The starting design was a 113-residue nanobody directed at a response regulator transcription factor from Anaerolineae, or possibly one domain of it. All structures and outcomes described here come from computational prediction, not from experiment. Residues are numbered sequentially along each chain, without an antibody numbering scheme.

Target sequence: MQLQIAFETKQQSPLSSREWDILLLLAEDYSNAQIARHLVISQHTVKVHLRHIFEKLEAQSRLGVVLLALRRGWLTLV

Starting nanobody: DVQLVESGGGLVQPGGSLRLSCAASESISGIALMAWYRQGPGEQRELVAVIYIGGRTVYADSVKGRFTISRDNAKNMVYLLMSNLRPEDTAVYYCNRGGYGPWGQGTQVTVSS

Predicted structure:
Amino acid sequence: MQLQIAFETKQQSPLSSREWDILLLLAEDYSNAQIARHLVISQHTVKVHLRHIFEKLEAQSRLGVVLLALRRGWLTLV
Amino acid sequence: DVQLVESGGGLVQPGGSLRLSCAASESISGIALMAWYRQGPGEQRELVAVIYIGGRTVYADSVKGRFTISRDNAKNMVYLLMSNLRPEDTAVYYCNRGGYGPWGQGTQVTVSS
């Protein structure tokens, strides 16, 4: 499944730019280790960012985050 | 926030080529993805090409095989090489950090028959 990033609405995401980066990689099925390697940060730091993303979006899992981003129009299935 | 400035647009004949440039105000090496979008007259902005931090690229079906996205982290530049241009490629082209606002002014590409 290939996700296409949709042009977004007038409302901005509550995510920071680093959290946005992580969301985009998460949606492309990158593992925490892959995210850490590419962003040159520790896996612990990735997990901290994920926890913040979960809190900000009131999501319980990485699947929940991706589904929420799809509902909000941040991502579009191709 | 990284500021992005698009350039390199212009008037070109069908079948011609252009290279668009996107200059970033700071390092792009740690950005998850960079993308080119375009918006034709009266149309919605659409994704054209994506380049991920690991080098993987993705293209819209309408431009696959004709356009090439690349990034030069040392120069903080992202490029879109457009070949075999068609009138349908006429649009304002925007560079963006995966849809994360704000958007720049864009650069106009006009392919006239």

The nanobody sat against a helical face of the target. In CDR1, Ala32 hydrogen-bonded through its backbone to target Asp21 and touched Leu25, while Leu33 lay against target Leu24. In CDR2, Tyr52 and Arg56 engaged target Glu28, and Ile53 rested on target His38 and Leu39. CDR3 placed Arg97 at target Asp21, and Gly98 and Tyr100 at target Trp20. Framework residues covered the target's Gln4 and Phe7. Each variant was built on the best design so far, the incumbent, and compared with it. All changes were in the nanobody.

Arg97→Gln in CDR3 decreased predicted affinity. Arginine had formed a salt bridge with target Asp21, and the variant could not be placed with confidence. Glutamine can hydrogen-bond, but it is shorter and uncharged, so polarity alone was probably not enough.

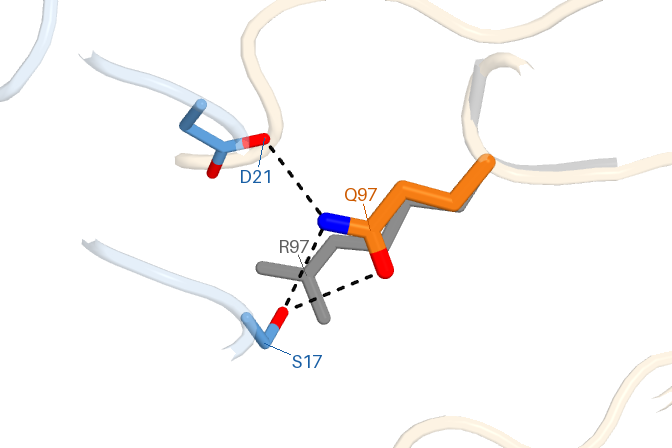
Arg97→Gln beside target Ser17 and Asp21, with the old side chain in gray, the new one in orange and target residues in blue. Only one of the repeated predictions is pictured each time, with dashes for its possible hydrogen bonds; a bond that most other predictions lack is treated as absent in the text.

The variant combining Tyr52→Arg with Arg97→His underperformed in silico. It gave up both the tyrosine's hydrogen bond to target Glu28 and the salt bridge to target Asp21, and no reliable pose emerged. Histidine is mostly uncharged at neutral pH, but either change could have been responsible.

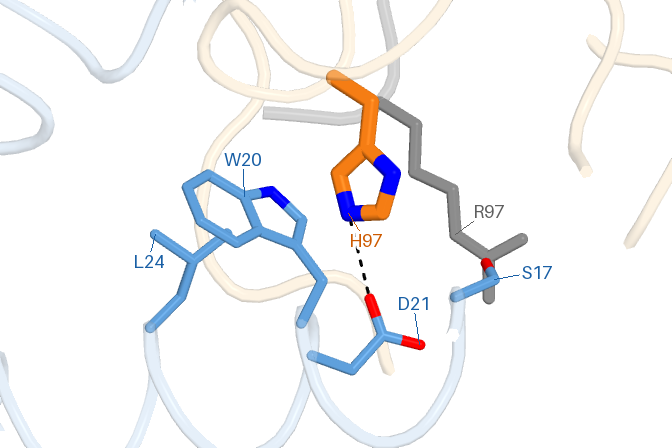
Arg97→His near target Trp20, Asp21 and Leu24.

With Tyr59→Lys in CDR2 and Gly99→Pro in CDR3, the modelled interface improved, and this variant became the incumbent. Position 59 had no consistent target contact before or after. Pro99, unlike the glycine, packed against target Thr9 and Trp20 and made a backbone-to-backbone hydrogen bond with Thr9. Nearby, Gly98 lost its hydrogen bond to Trp20, and Tyr100 traded target Ser16 and Ser17 for Ser13. Proline stiffens a loop and offers a nonpolar ring, making it the likelier contributor, though it was not tested alone.

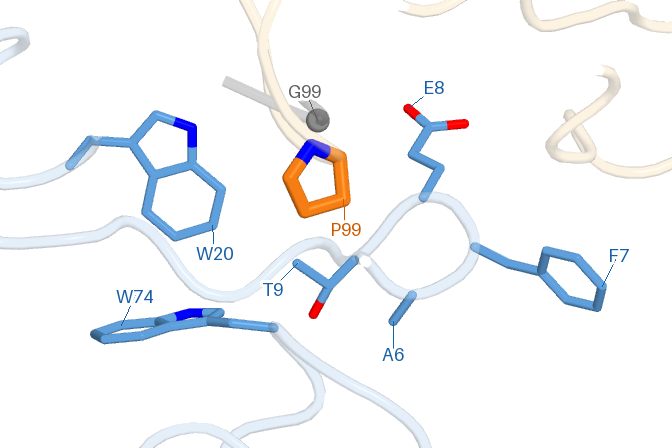
Gly99→Pro with target Phe7, Thr9 and Trp20.

Gly30→Leu in CDR1, together with Arg97→Phe, was predicted to be strongly deleterious. Gly30 had only grazed target Asp21, His38 and Leu39, whereas Arg97 held its salt bridge and a backbone hydrogen bond to target Trp20. The new pose was uncertain. An aromatic ring cannot replace a positive charge, although the leucine may also have hurt.

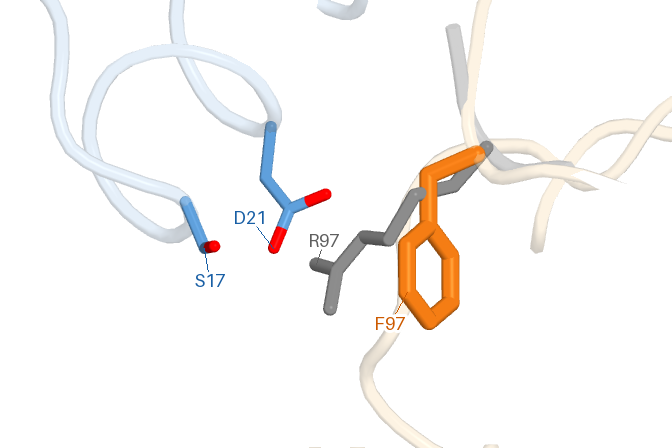
Arg97→Phe near target Ser17 and Asp21, with the variant overlaid on the earlier design's pose.

Predicted affinity fell sharply with Arg56→Gln in CDR2. This arginine had linked two parts of the target, pairing with Glu28 on the helix and hydrogen-bonding to the backbone of Leu3 in the strand. Glutamine yielded no dependable pose, suggesting that the position needed arginine's charge, its reach or both.

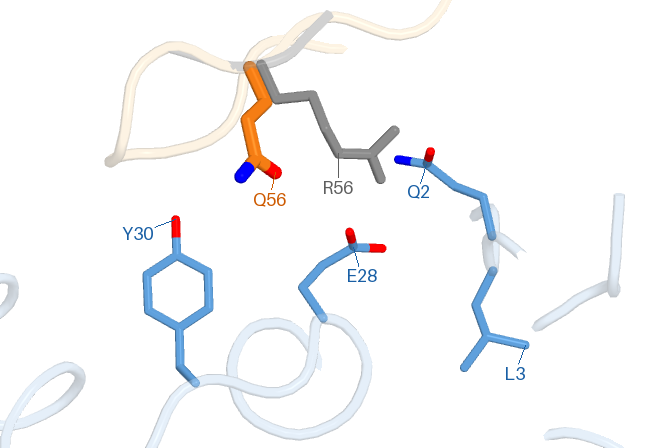
Arg56→Gln with target Gln2, Leu3, Glu28 and Tyr30.

Tyr52→Phe made the modelled interface deteriorate markedly. Tyrosine had packed against target Glu28 and hydrogen-bonded to it, and the phenylalanine variant could not be positioned reliably. Since the two residues differ only by a hydroxyl, that hydrogen-bonding group appeared to be important.

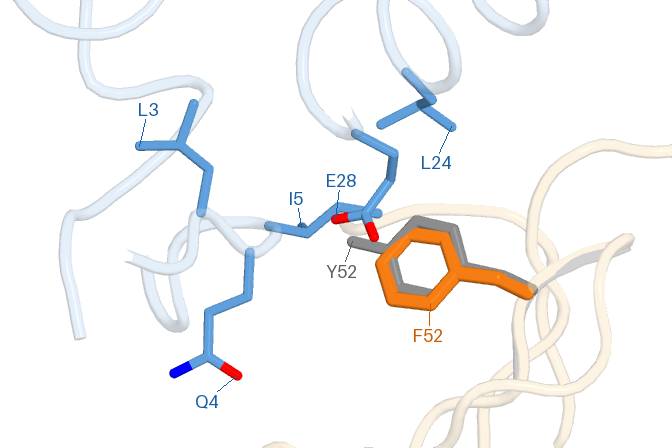
Tyr52→Phe among target Ile5, Leu24 and Glu28.

Gly30→Tyr with Arg56→Tyr underperformed badly in silico. The first change added bulk where glycine had barely met the target, and the second removed the charged partner of target Glu28. No convincing pose was found. Losing Arg56 could account for this, so the variant said little about position 30.

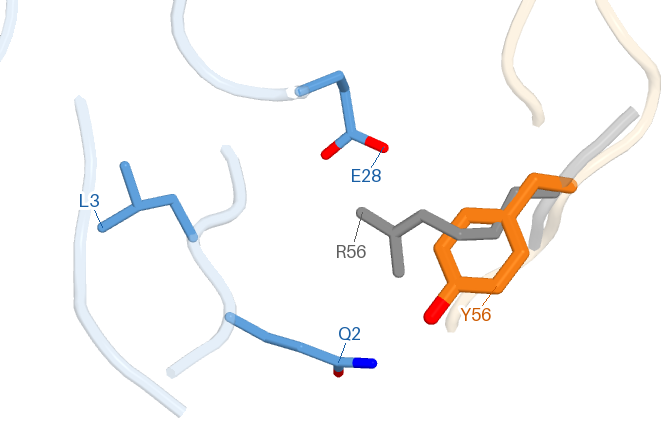
Arg56→Tyr near target Gln2, Leu3 and Glu28, with the variant overlaid on the earlier design's pose.

Pairing Ile53→Leu with Arg56→Tyr lowered predicted affinity substantially. Ile53 had rested on target His38, and leucine would preserve its nonpolar character, but the placement was unreliable. The shared loss of Arg56 was the simplest explanation, leaving leucine's own effect unknown.

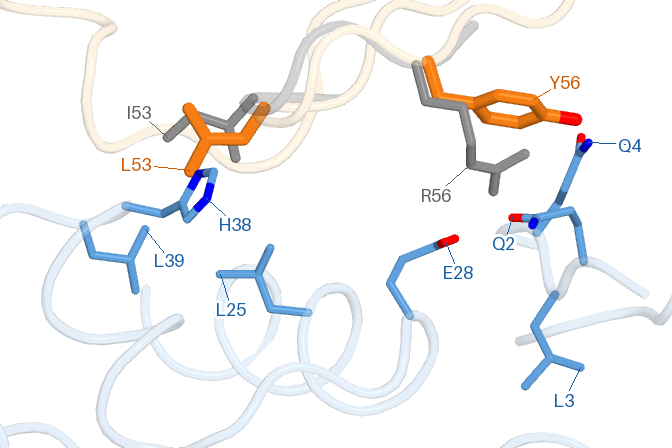
Arg56→Tyr and Ile53→Leu with target Leu3, Glu28, His38 and Leu39.

Arg97→Leu was predicted to be highly deleterious. Leucine resembles the greasy stem of arginine but has no charged tip to offer target Asp21, and the binding mode became uncertain. Together with the glutamine result, this pointed to the salt bridge as the position's main job.

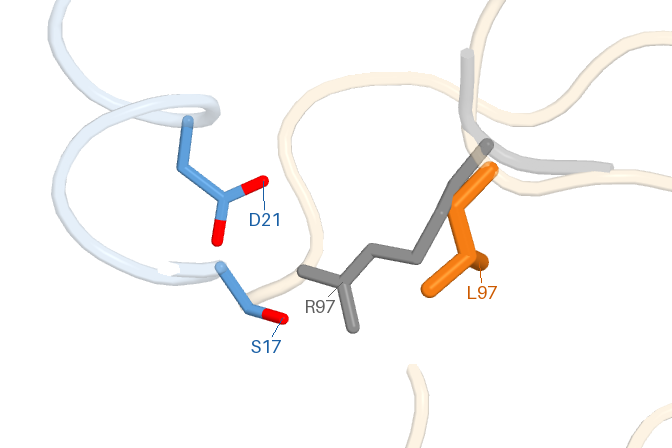
Arg97→Leu near target Ser17 and Asp21, with the variant overlaid on the earlier design's pose.

When Ile31→Ala in CDR1 was combined with Pro99→Ile, the modelled interface deteriorated severely. Ile31 had only brushed target Asp21, while Pro99 had sat against target Thr9 and Trp20. The variant had no trustworthy pose. Isoleucine is nonpolar but lacks proline's backbone constraint, which may have mattered, though the loss of Ile31 could not be ruled out.

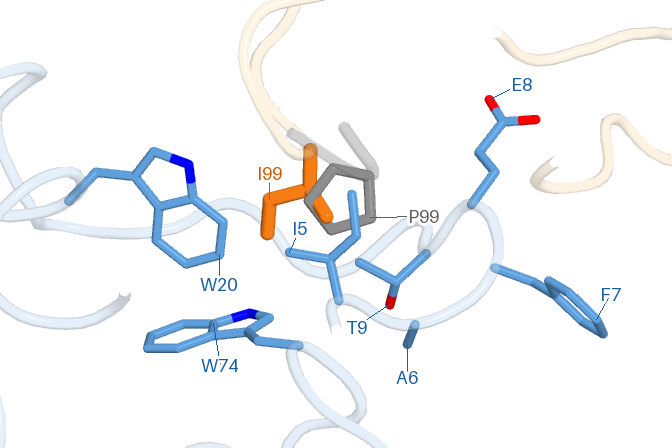
Pro99→Ile near target Phe7, Thr9 and Trp20, with the variant overlaid on the earlier design's pose.

Val50→Ala in CDR2 increased predicted affinity greatly and was carried forward. Valine had packed against target Ile5, whereas alanine made no persistent contact. Elsewhere, the backbone of Gly30 gained a hydrogen bond to target Arg18. The smaller side chain may have let the nanobody settle more comfortably, but the contacts did not fully explain so large a gain.

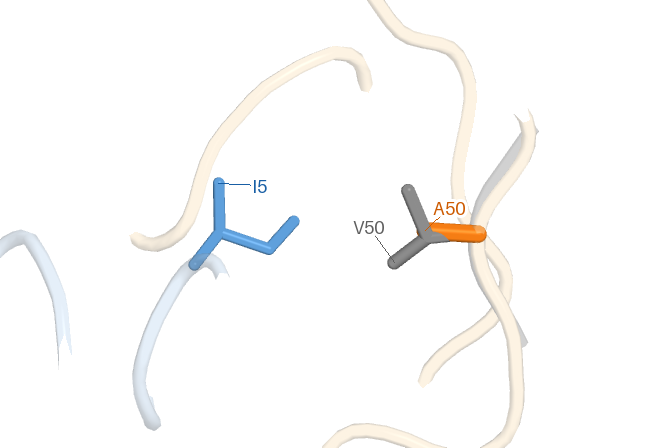
Val50→Ala beside target Ile5.

Arg97→Glu plus Tyr100→Arg, both in CDR3, greatly underperformed the new incumbent in silico. Glutamate put a negative charge where arginine had paired with target Asp21, and the ring that had lain against target Thr9, Ser13 and Trp20 was removed. The pose was poorly defined. Repulsion from Asp21 was plausible, but the two effects could not be separated.

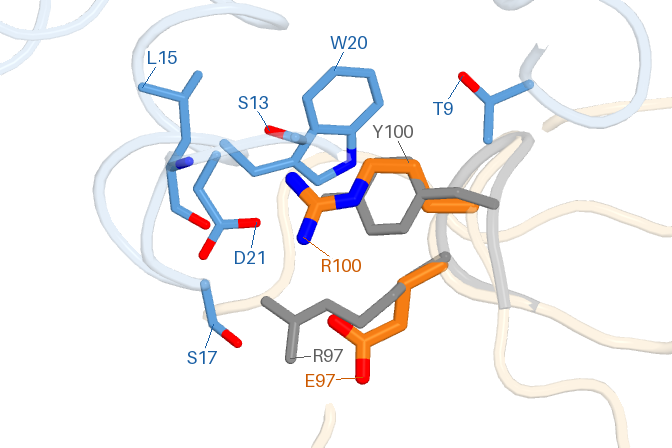
Tyr100→Arg and Arg97→Glu near target Ser13, Trp20 and Asp21, with the variant overlaid on the earlier design's pose.

A steep decrease in predicted affinity followed Arg97→Ile with Tyr100→Ile. The salt bridge and the aromatic packing both gave way to branched nonpolar side chains, and no credible placement resulted. Because losing Arg97 alone had already been costly, this did not show whether position 100 needed tyrosine.

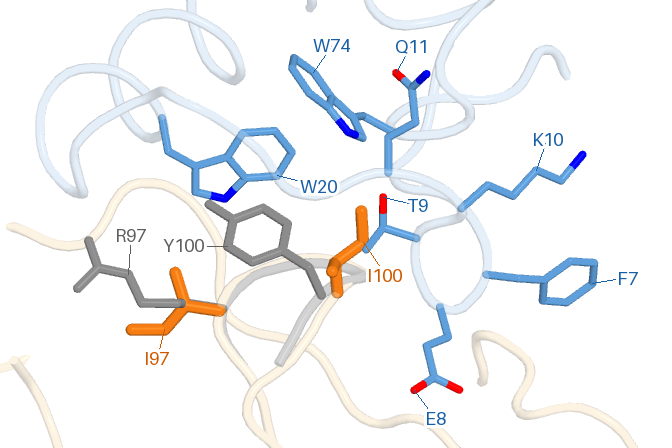
Tyr100→Ile and Arg97→Ile, with target Phe7, Thr9 and Trp20 drawn and the variant overlaid on the earlier design's pose.

Gly54→Leu in CDR2 with Gly98→Asn in CDR3 was predicted to be beneficial, and both were kept. Each glycine had made only glancing contact. Leu54 now packed against the rings of target Tyr30 and His38, and Asn98 hydrogen-bonded to target Ser17 while touching Trp20. The nanobody's Leu47 also gained a backbone-to-backbone hydrogen bond with target Phe7, and Val58 and Ala60 closed onto that residue, although Ile53 left target Leu25. Both new side chains suited their neighbours, and neither could be given sole credit.

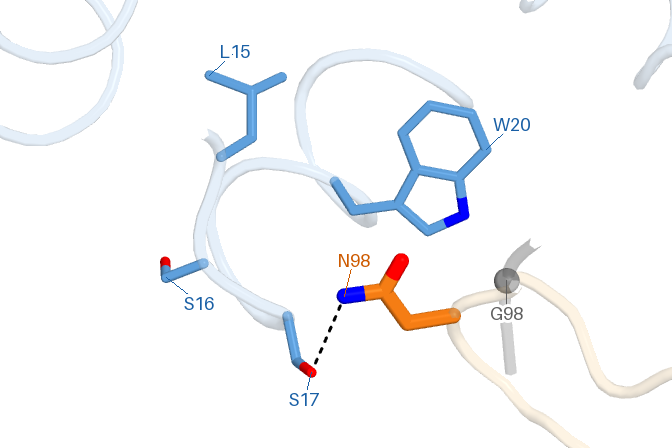
Gly98→Asn with target Ser16, Ser17 and Trp20, with the old binder overlaid on the new pose.

The modelled interface deteriorated greatly with Val58→Lys in CDR2. Valine had packed against target Gln4 and Phe7, and the lysine variant could not be placed securely. A long, charged side chain was probably a poor fit for this partly nonpolar patch.

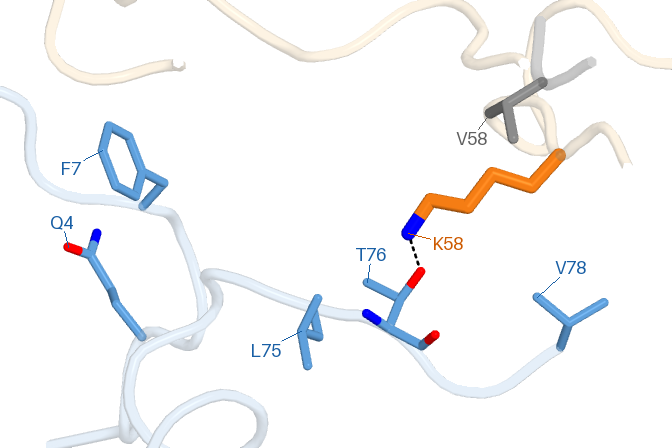
Val58→Lys beside target Gln4 and Phe7.

Asn98→Gly with Pro99→Gly, which restored the starting residues at both positions, decreased predicted affinity considerably. Gly98 regained its backbone hydrogen bond to target Trp20, but the bond to target Ser17 was lost, as was proline's packing on target Thr9 and Trp20. The pose shifted, and Leu47 came away from target Phe7. New hydrogen bonds from Tyr52 and Tyr100 did not compensate. Adjacent glycines may have left CDR3 too flexible to hold the earlier arrangement.

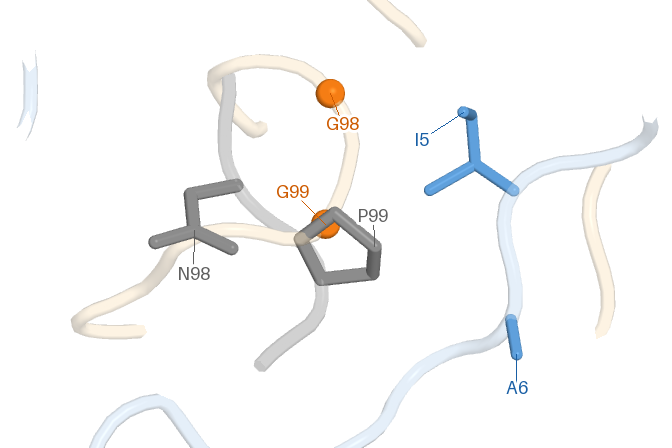
Asn98→Gly and Pro99→Gly with target Ile5 and Ala6, with the old binder overlaid on the new pose.

Tyr100→Gly outperformed the incumbent in silico and replaced it. Tyrosine had packed against the target's Thr9, Gln11, Gln12, Ser13, Trp20 and Trp74, whereas glycine merely skimmed Gln12. Arg97 also lost its backbone hydrogen bond to target Trp20, and Pro99 its contact with target Ile5. These losses did not explain the gain. The ring may have crowded the target's loop, or glycine may have eased the CDR3 turn.

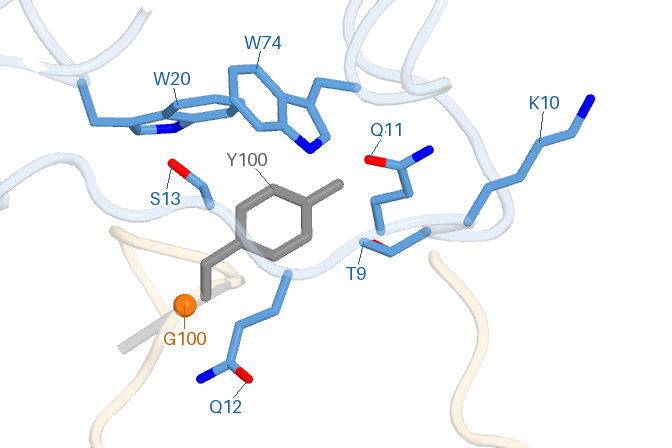
Tyr100→Gly with target Thr9, Gln12, Ser13 and Trp20.

This variant was the best overall, with a confidently modelled interface and a predicted affinity far above that of the start. It carried Val50→Ala, Gly54→Leu, Tyr59→Lys, Gly98→Asn, Gly99→Pro and Tyr100→Gly.

Final nanobody: DVQLVESGGGLVQPGGSLRLSCAASESISGIALMAWYRQGPGEQRELVAAIYILGRTVKADSVKGRFTISRDNAKNMVYLLMSNLRPEDTAVYYCNRNPGGPWGQGTQVTVSS

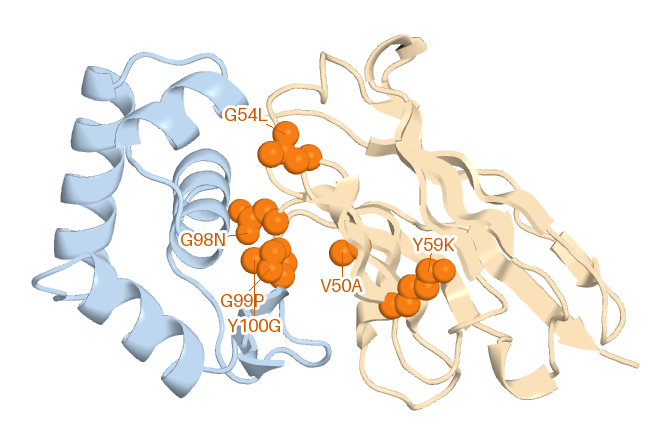
The whole final complex, with the target in pale blue, the binder in pale orange and side chains that differ from the start as orange spheres.

For this target, the predictions favored a binder that answered both acidic residues on the helix with arginine: Arg97 for target Asp21 and Arg56 for target Glu28. They also favored keeping the hydroxyl of Tyr52, a residue that in the final model packed on Glu28 and hydrogen-bonded to the backbone of target Ile5. Between the acidic sites, the binder's Ala32 and Leu33 covered target Leu24 and Leu25, while its Leu47, Val58 and Ala60 supplied nonpolar packing around target Phe7.

With less certainty, because they arrived in paired changes, the predictions favored proline at binder position 99 against target Trp20, asparagine at 98 for target Ser17, and leucine at 54 against target Tyr30 and His38. Small residues were preferred at 50 and 100, even at the cost of contacts. The predictions argued against removing either arginine's charge, dropping the Tyr52 hydroxyl, placing lysine at 58, or returning both 98 and 99 to glycine.